Tuning a nanobody against a Pseudomonas Rap1a domain protein

The target is a Rap1a immunity protein domain-containing protein from Pseudomonas.

Target sequence: MKTSNLAWIALSVIAGVLPMEHASADPDCSEPILKAEWGKEKVGTSYFTQGTYDSLQVYLDRAGCTYGPADTERILQEILARYESAPEWTSPKLNAQQMRDSVRFQLECQLSQSPIPDPITLEPRRQGVSLDAFKKMNCNTP

Starting nanobody, numbered sequentially along the chain: EVQLVESGGGVVQPGGSLRLSCVASRIISSSSYRAWYRQTPGNQRDWLATIAPSGRKFYADSVKGRFTVSRDNAKNTVYLQMNSLRPEDTALYYCRDIYGDYWGQGTLVTVSS

Computed backbone of the complex, before any changes:
């Protein structure tokens, strides 16, 4: 009986340098936002004053793209265009410009972190007067 | 001071088309996103479409496939092509320059049944 199963698999460890899969052309990183959706963040310091902020959770396209504080304005303009008129974009204390400034600081602060949070969270009613104030509070002010 | 002026509104039958224009009084930032909104009485303004400086376009689900935004930077103008119009598209239509936060006065679109 002559049956030889010569299923020899040449186990070559190919220590090949595979091209890194990434680096879509830089113009394709012009679509930084994959999706954004409203959620809630608990805030408050006492049982009777505890509340929630509406929070916009922004998911960036990170496949082959890197972001930093220099991207703040272009990402912000997409956010403002789509979400500034939403019912969740409101504050009992802040006017429209103050909410825009606060969101700008929150966004820039988080884009300065390493790693950048996934998702980025933006809360229009969160008070804040400067980027430095947000950085001291780990991108969260009261 | 930048002024934005919308035009092209009017009365149209259901299923009809209109093209809105938004002209800026002077050249605006080349980094600015331009957007269209609409508003009915007693409601907040609804976002419809945005066009990035790159030409990338974004749409609200309610108008996707029916409305097309475009820009002509040489004319300092943004357009909204509205097809397959419905009575619920009746509204005051606004354009906006996002970077500068400039708004137009609005142009009325009426889709009469």
């Amino acid at each position: 009986m002559k049956t030889s199963n010569l299923a020899w698999i040449a186990l070559s460890v190919i220590a090949g340098v595979l091209p890194m899969e990434h680096a879509s052309a830089d113009p394709d990183c012009s679509e930084p936002i994959l999706k954004a959706e409203w959620g809630k963040e608990k805030v408050g310091t006492s049982y009777f004053t505890q509340g929630t902020y509406d929070s916009l959770q922004v998911y960036l396209d990170r496949a082959g793209c890197t972001y930093g504080p220099a991207d703040t304005e272009r990402i912000l303009q997409e956010i403002l265009a789509r979400y500034e008129s939403a019912p969740e974009w409101t504050s009992p204390k802040l006017n429209a410009q103050q909410m825009r400034d606060s969101v700008r600081f929150q966004l820039e602060c988080q884009l300065s972190q390493s790693p950048i949070p996934d998702p980025i969270t933006l809360e229009p009613r969160r008070q804040g007067v400067s980027l430095d104030a947000f950085k001291k509070m780990n991108c969260n002010t009261p | 001071e930048v002024q934005l002026v919308e035009s092209g509104g009017g009365v149209v039958q259901p299923g009809g088309s209109l093209r809105l224009s938004c002209v800026a009084s002077r050249i605006i930032s080349s980094s600015s996103y331009r957007a269209w909104y609409r508003q009915t009485p007693g409601n907040q303004r609804d976002w419809l479409a945005t066009i990035a400086p790159s030409g990338r376009k974004f749409y609200a689900d309610s108008v996707k496939g029916r409305f097309t935004v475009s820009r002509d930077n040489a004319k300092n103008t943004v357009y909204l092509q509205m097809n397959s119009l419905r009575p619920e598209d009746t509204a005051l239509y606004y354009c906006r320059d996002i970077y500068g936060d400039y708004w137009g006065q609005g142009t009325l679109v009426t889709v009469s049944s």

Every structure and every effect on binding described here is computed, not measured.

What happens when the binder's CDR3 loses a single methyl group through I98V? Predicted binding is stronger, and this variant becomes the working design. Isoleucine lies against Q77, L80 and A81 on a target helix, while valine keeps to Q77 and L80. Elsewhere, the binder's Y37 now rests on target A81, its Q44 meets target P87, and its R96 hydrogen-bonds to the backbone of target L80. The smaller side chain may let the surrounding surface settle closer.

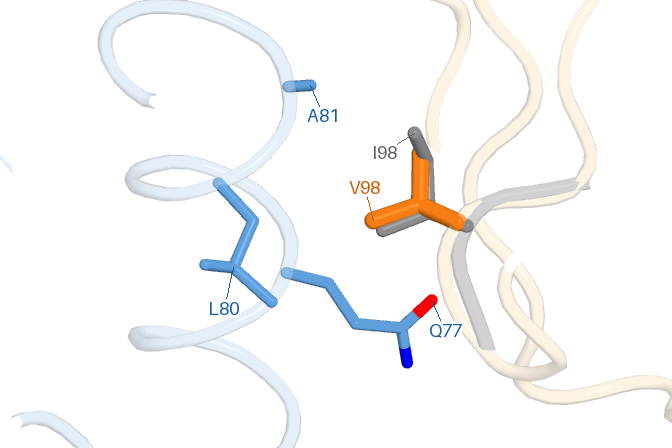
I98V beside target Q77, L80 and A81, with the old side chain in gray, the new one in orange and target residues in blue. In every panel, a dashed line is a polar contact in that particular model; the discussion ignores those that don't recur across predictions.

How does CDR1 respond to two aspartates, S31D/Y33D? Predicted binding is far weaker, so both are dropped. In the working design, S31 and Y33 each make a backbone hydrogen bond to target Q77, and the tyrosine lies against target R74 and Q77. The variant cannot be placed reliably on the target. Losing the ring or adding negative charge near target E78 could be responsible.

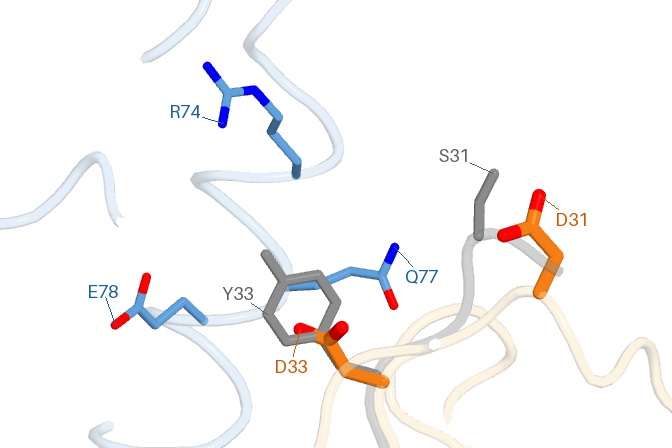
S31D/Y33D overlaid on the earlier design's pose, near target R74, Q77 and E78.

What about changing CDR1 and CDR3 together, with Y33E/R96N/V98W? The combination is predicted to be severely damaging and is discarded. It removes the ring at binder position 33, takes away the arginine that forms a salt bridge with target E84, and puts a bulky indole where valine meets target Q77 and L80. No dependable bound arrangement emerges, and any of the three changes could be the cause.

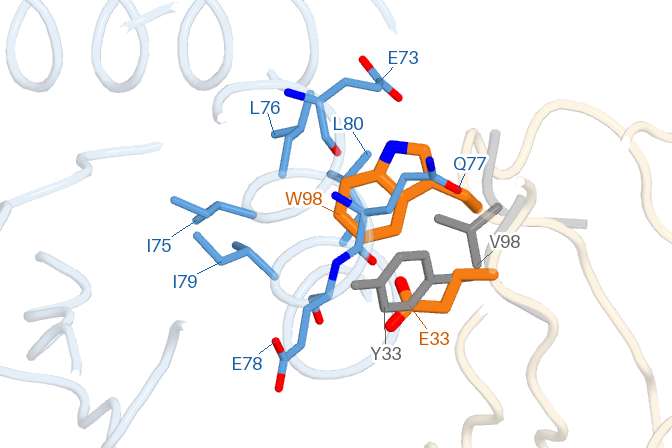
V98W and Y33E superimposed on the earlier pose, with target residues including E73, Q77, E78 and L80.

Can a small amide stand in for the CDR3 tyrosine, as in Y99N? This variant underperforms badly in silico, and the tyrosine stays. The binder's Y99 lies along target E73 and Q77 and makes a backbone hydrogen bond to Q77. Asparagine has the same backbone, yet the binder's placement becomes uncertain, which suggests that the large side chain helps seat the loop.

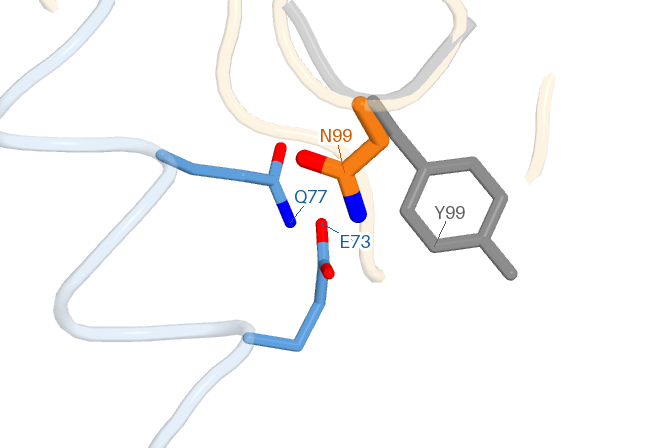
Y99N laid onto the earlier pose beside target E73 and Q77.

What does exchanging arginine for histidine, R96H, do? It is predicted to diminish binding sharply, so arginine is retained. The binder's R96 reaches both the backbone of target L80 and the carboxylate of target E84, although it sits near the like charge of target R100. Histidine is shorter and mostly neutral, and it yields no convincing complex. Arginine's reach and charge probably outweigh the nearby repulsion.

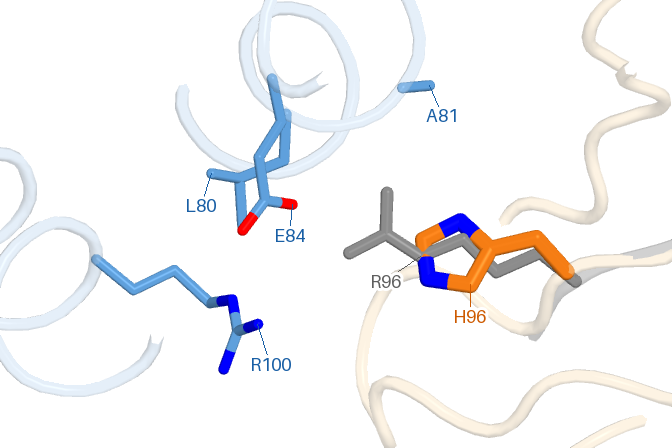
R96H overlaid on the earlier pose among target L80, A81, E84 and R100.

What if the CDR1 tyrosine is trimmed to a methyl group by Y33A? Predicted binding is greatly reduced, and the change is rejected. The ring covers target R74 and Q77, and with alanine the binder has no clear position on the target. Because this change comes alone and adds no charge, it suggests that losing the ring could by itself account for the results with aspartate and glutamate here.

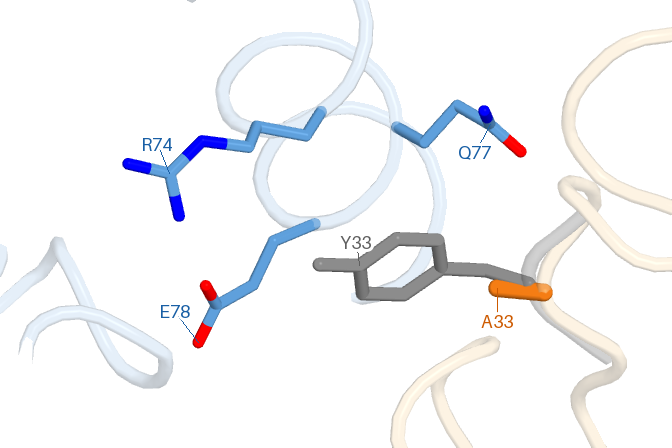
Y33A shown on the earlier pose with target R74, Q77 and E78.

How does the binder fare with I28L/F58T, one change in CDR1 and one in CDR2? It outperforms the working design in silico, and both changes are carried forward. Binder position 28 makes no lasting contact with either side chain. Its F58 lies against target E31 and E78, whereas T58 has no consistent partner in this model. The contacts do not explain the gain, and neither change can be credited alone.

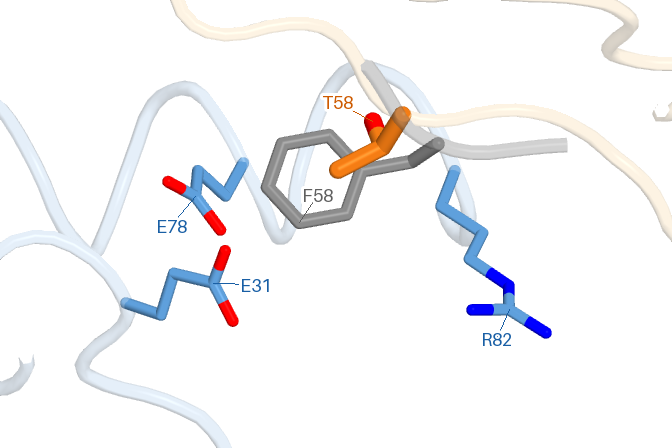
F58T with target E31, E78 and R82.

Would an aromatic side chain suit CDR3, as in V98Y? Predicted binding is much weaker, and valine stays. In the working design, V98 nestles against target Q77, L80 and A81, while the tyrosine variant gives no trustworthy placement. The likely reason is that so large a ring has no room this close to the helix.

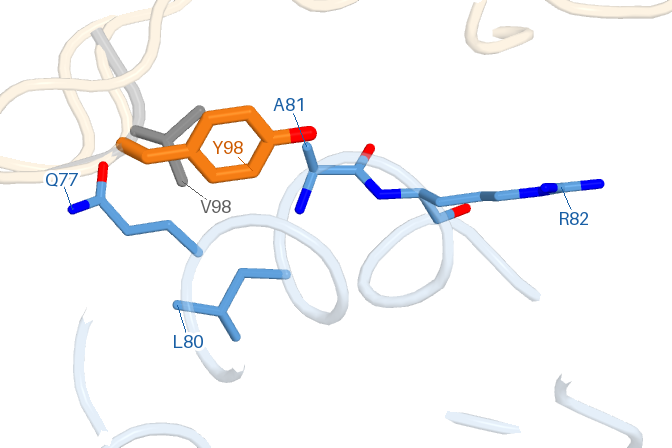
V98Y superimposed on the earlier pose against target Q77, L80, A81 and R82.

What happens with two more polar side chains, Y33R/V98S? The pair is predicted to diminish binding greatly and is set aside. The binder's Y33 now spans target R74, Q77 and E78, with its V98 on the adjoining stretch of helix. Arginine might pair with target E78 but would also approach target R74, and serine offers little nonpolar surface. With no reliable model of the complex, these effects cannot be separated.

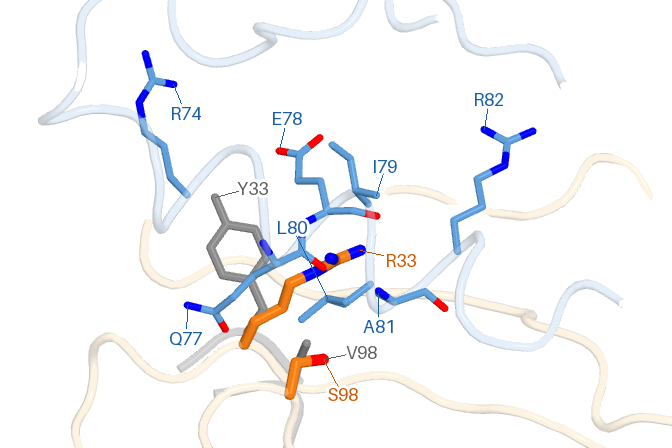
Y33R/V98S laid onto the earlier pose, with target residues including R74, Q77, E78, L80 and A81.

What if valine's shape is kept and only its polarity changes, with V98T? Predicted binding is strongly reduced, so the working design stands. Threonine replaces a methyl with a hydroxyl where valine meets target Q77, L80 and A81, and the bound arrangement becomes uncertain. Since size hardly changes, the probable cost is burying a polar group without a good partner.

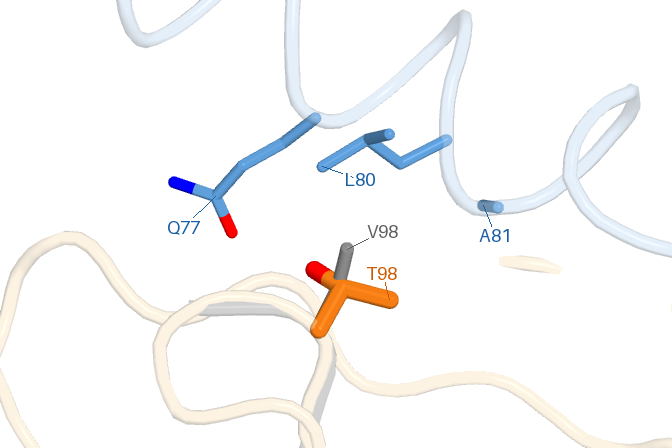
V98T overlaid on the earlier pose beside target Q77, L80 and A81.

How do new tyrosines in CDR1 and CDR2 fare alongside an alanine, in S31Y/S32A/R56Y? The variant underperforms by a wide margin in silico and is not kept. Binder position 31 loses its backbone hydrogen bond to target Q77, and position 32 loses its faint touch on that residue. The binder's Y56 still lies against target S30 and E31, but lacks arginine's hydrogen bond to the S30 backbone and its salt bridge to target E78. Binder Y33 also slips off E78, so several losses may contribute.

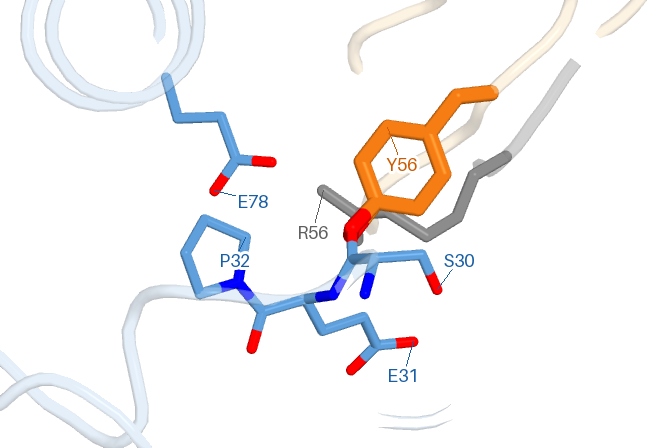
R56Y with target S30, E31, P32 and E78.

And if the binder's S31 is left alone, in S32H/R56Y? Predicted binding is again far weaker, and neither change is adopted. Histidine replaces a serine that only grazes target Q77, and tyrosine replaces the arginine that engages target S30, E31 and E78. This time the binder cannot be positioned with confidence. R56Y is the shared suspect in these two variants, but neither tests it alone.

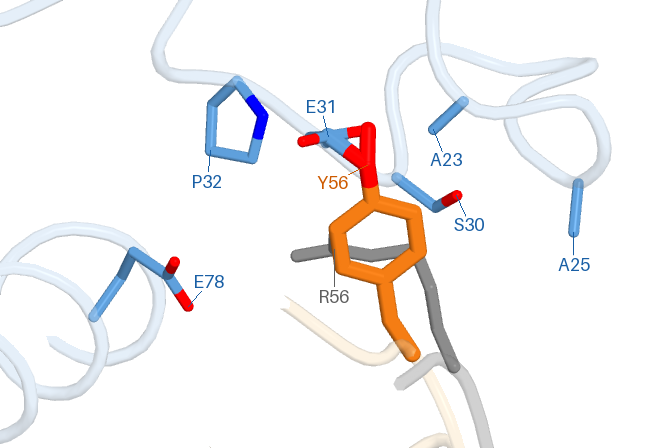
R56Y near target residues including S30, E31 and E78.

What do adjacent leucines in CDR3, V98L/Y99L, bring? Predicted binding is reduced, so valine and tyrosine remain. The binder's L98 still touches target Q77, L80 and A81, and its L99 still touches target E73 and Q77, but the backbone hydrogen bond from position 99 to Q77 disappears. The leucines seem to supply enough nonpolar surface to hold the loop on the helix while fitting it less well.

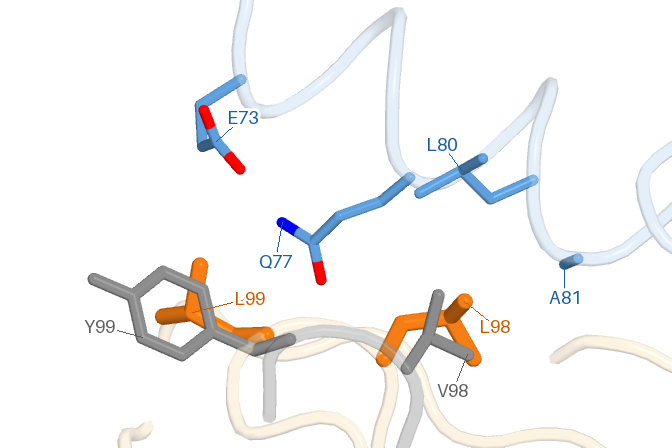
V98L/Y99L against target E73, Q77, L80 and A81.

What comes of one change in each CDR, S31T/K57N/D101N? The set is predicted to boost binding, and all three join the working design. The binder's T31 keeps the backbone hydrogen bond to target Q77, and its N57 brushes target E31, where lysine had no lasting contact. Its N101 stays against target R100, giving up a salt bridge but also removing a negative charge near target E84. Binder T58 gains a hydrogen bond to target E78 and binder Y99 a backbone hydrogen bond to target R100, while binder R56 leaves target E31. Relief of repulsion may help, though no single change is isolated.

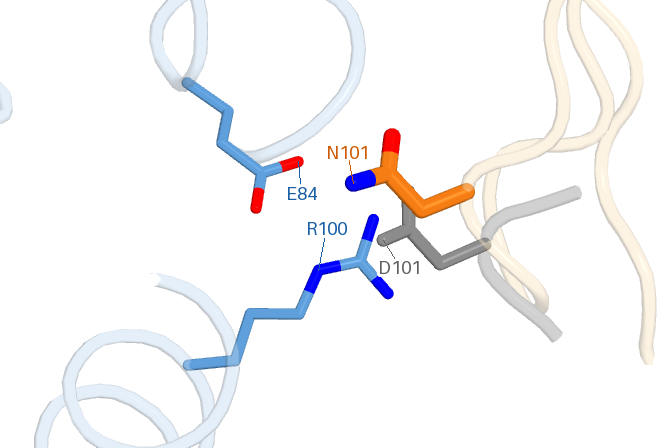
D101N with target E84 and R100.

How do three of the starting residues behave in this new setting, with T58F/V98I/N101D? Predicted binding is weaker, and the working design is unchanged. The binder's F58 rests on target E78 without threonine's hydrogen bond or its contact with target E31, and I98 meets the same helix residues as valine but loses a backbone hydrogen bond to target R100. Binder D101 regains its salt bridge to R100, along with its closeness to the like charge of target E84. Binder R56 gains a salt bridge to E31, while the hydrogen bonds from binder R96 to target L80 and from binder Y99 to R100 vanish. The added salt bridges apparently do not repay these losses.

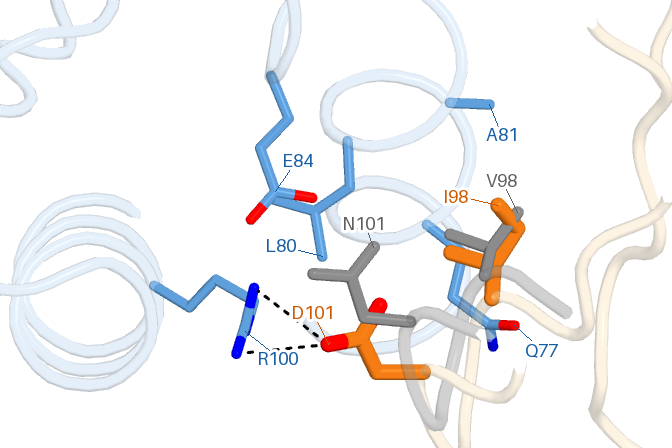
V98I and N101D with target Q77, L80, A81, E84 and R100.

The best design overall carries I28L/S31T/K57N/F58T/I98V/D101N. Its predicted binding is far stronger than that of the starting nanobody, with moderate confidence in the modelled interface.

Final sequence: EVQLVESGGGVVQPGGSLRLSCVASRILSSTSYRAWYRQTPGNQRDWLATIAPSGRNTYADSVKGRFTVSRDNAKNTVYLQMNSLRPEDTALYYCRDVYGNYWGQGTLVTVSS

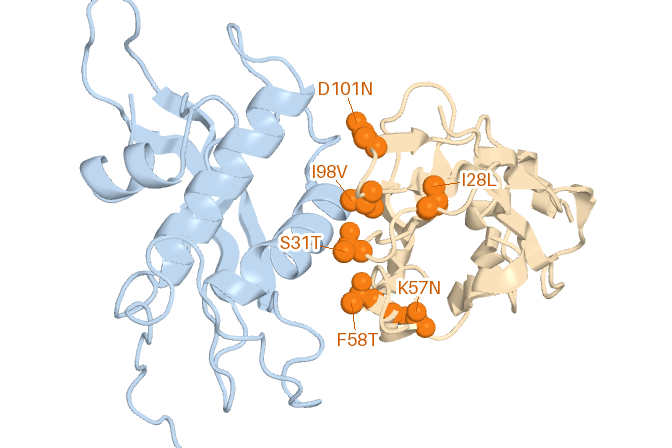
The whole final complex, with the target in pale blue, the binder in pale orange and side chains that differ from the start as orange spheres.

What, then, does this target want? The predictions favor a binder that covers the target helix from E73 to R82, with backbone hydrogen bonds to Q77 from binder positions 31, 33 and 99. On the binder, they favor tyrosines at 33 and 99, a compact nonpolar valine at 98, and an arginine at 96 long enough to reach target L80 and E84. Framework residues Y37, Q44 and W47 extend the contact over target A81, R82 and P87, although none is varied here.

Binder threonines at 31 and 58, arginine at 56 and a neutral asparagine at 101 are favored more tentatively, since their evidence comes from combined changes. The clearest things to avoid, according to the predictions, are small replacements for either tyrosine, a shorter and less charged side chain at 96, and a bulky ring or polar group at 98.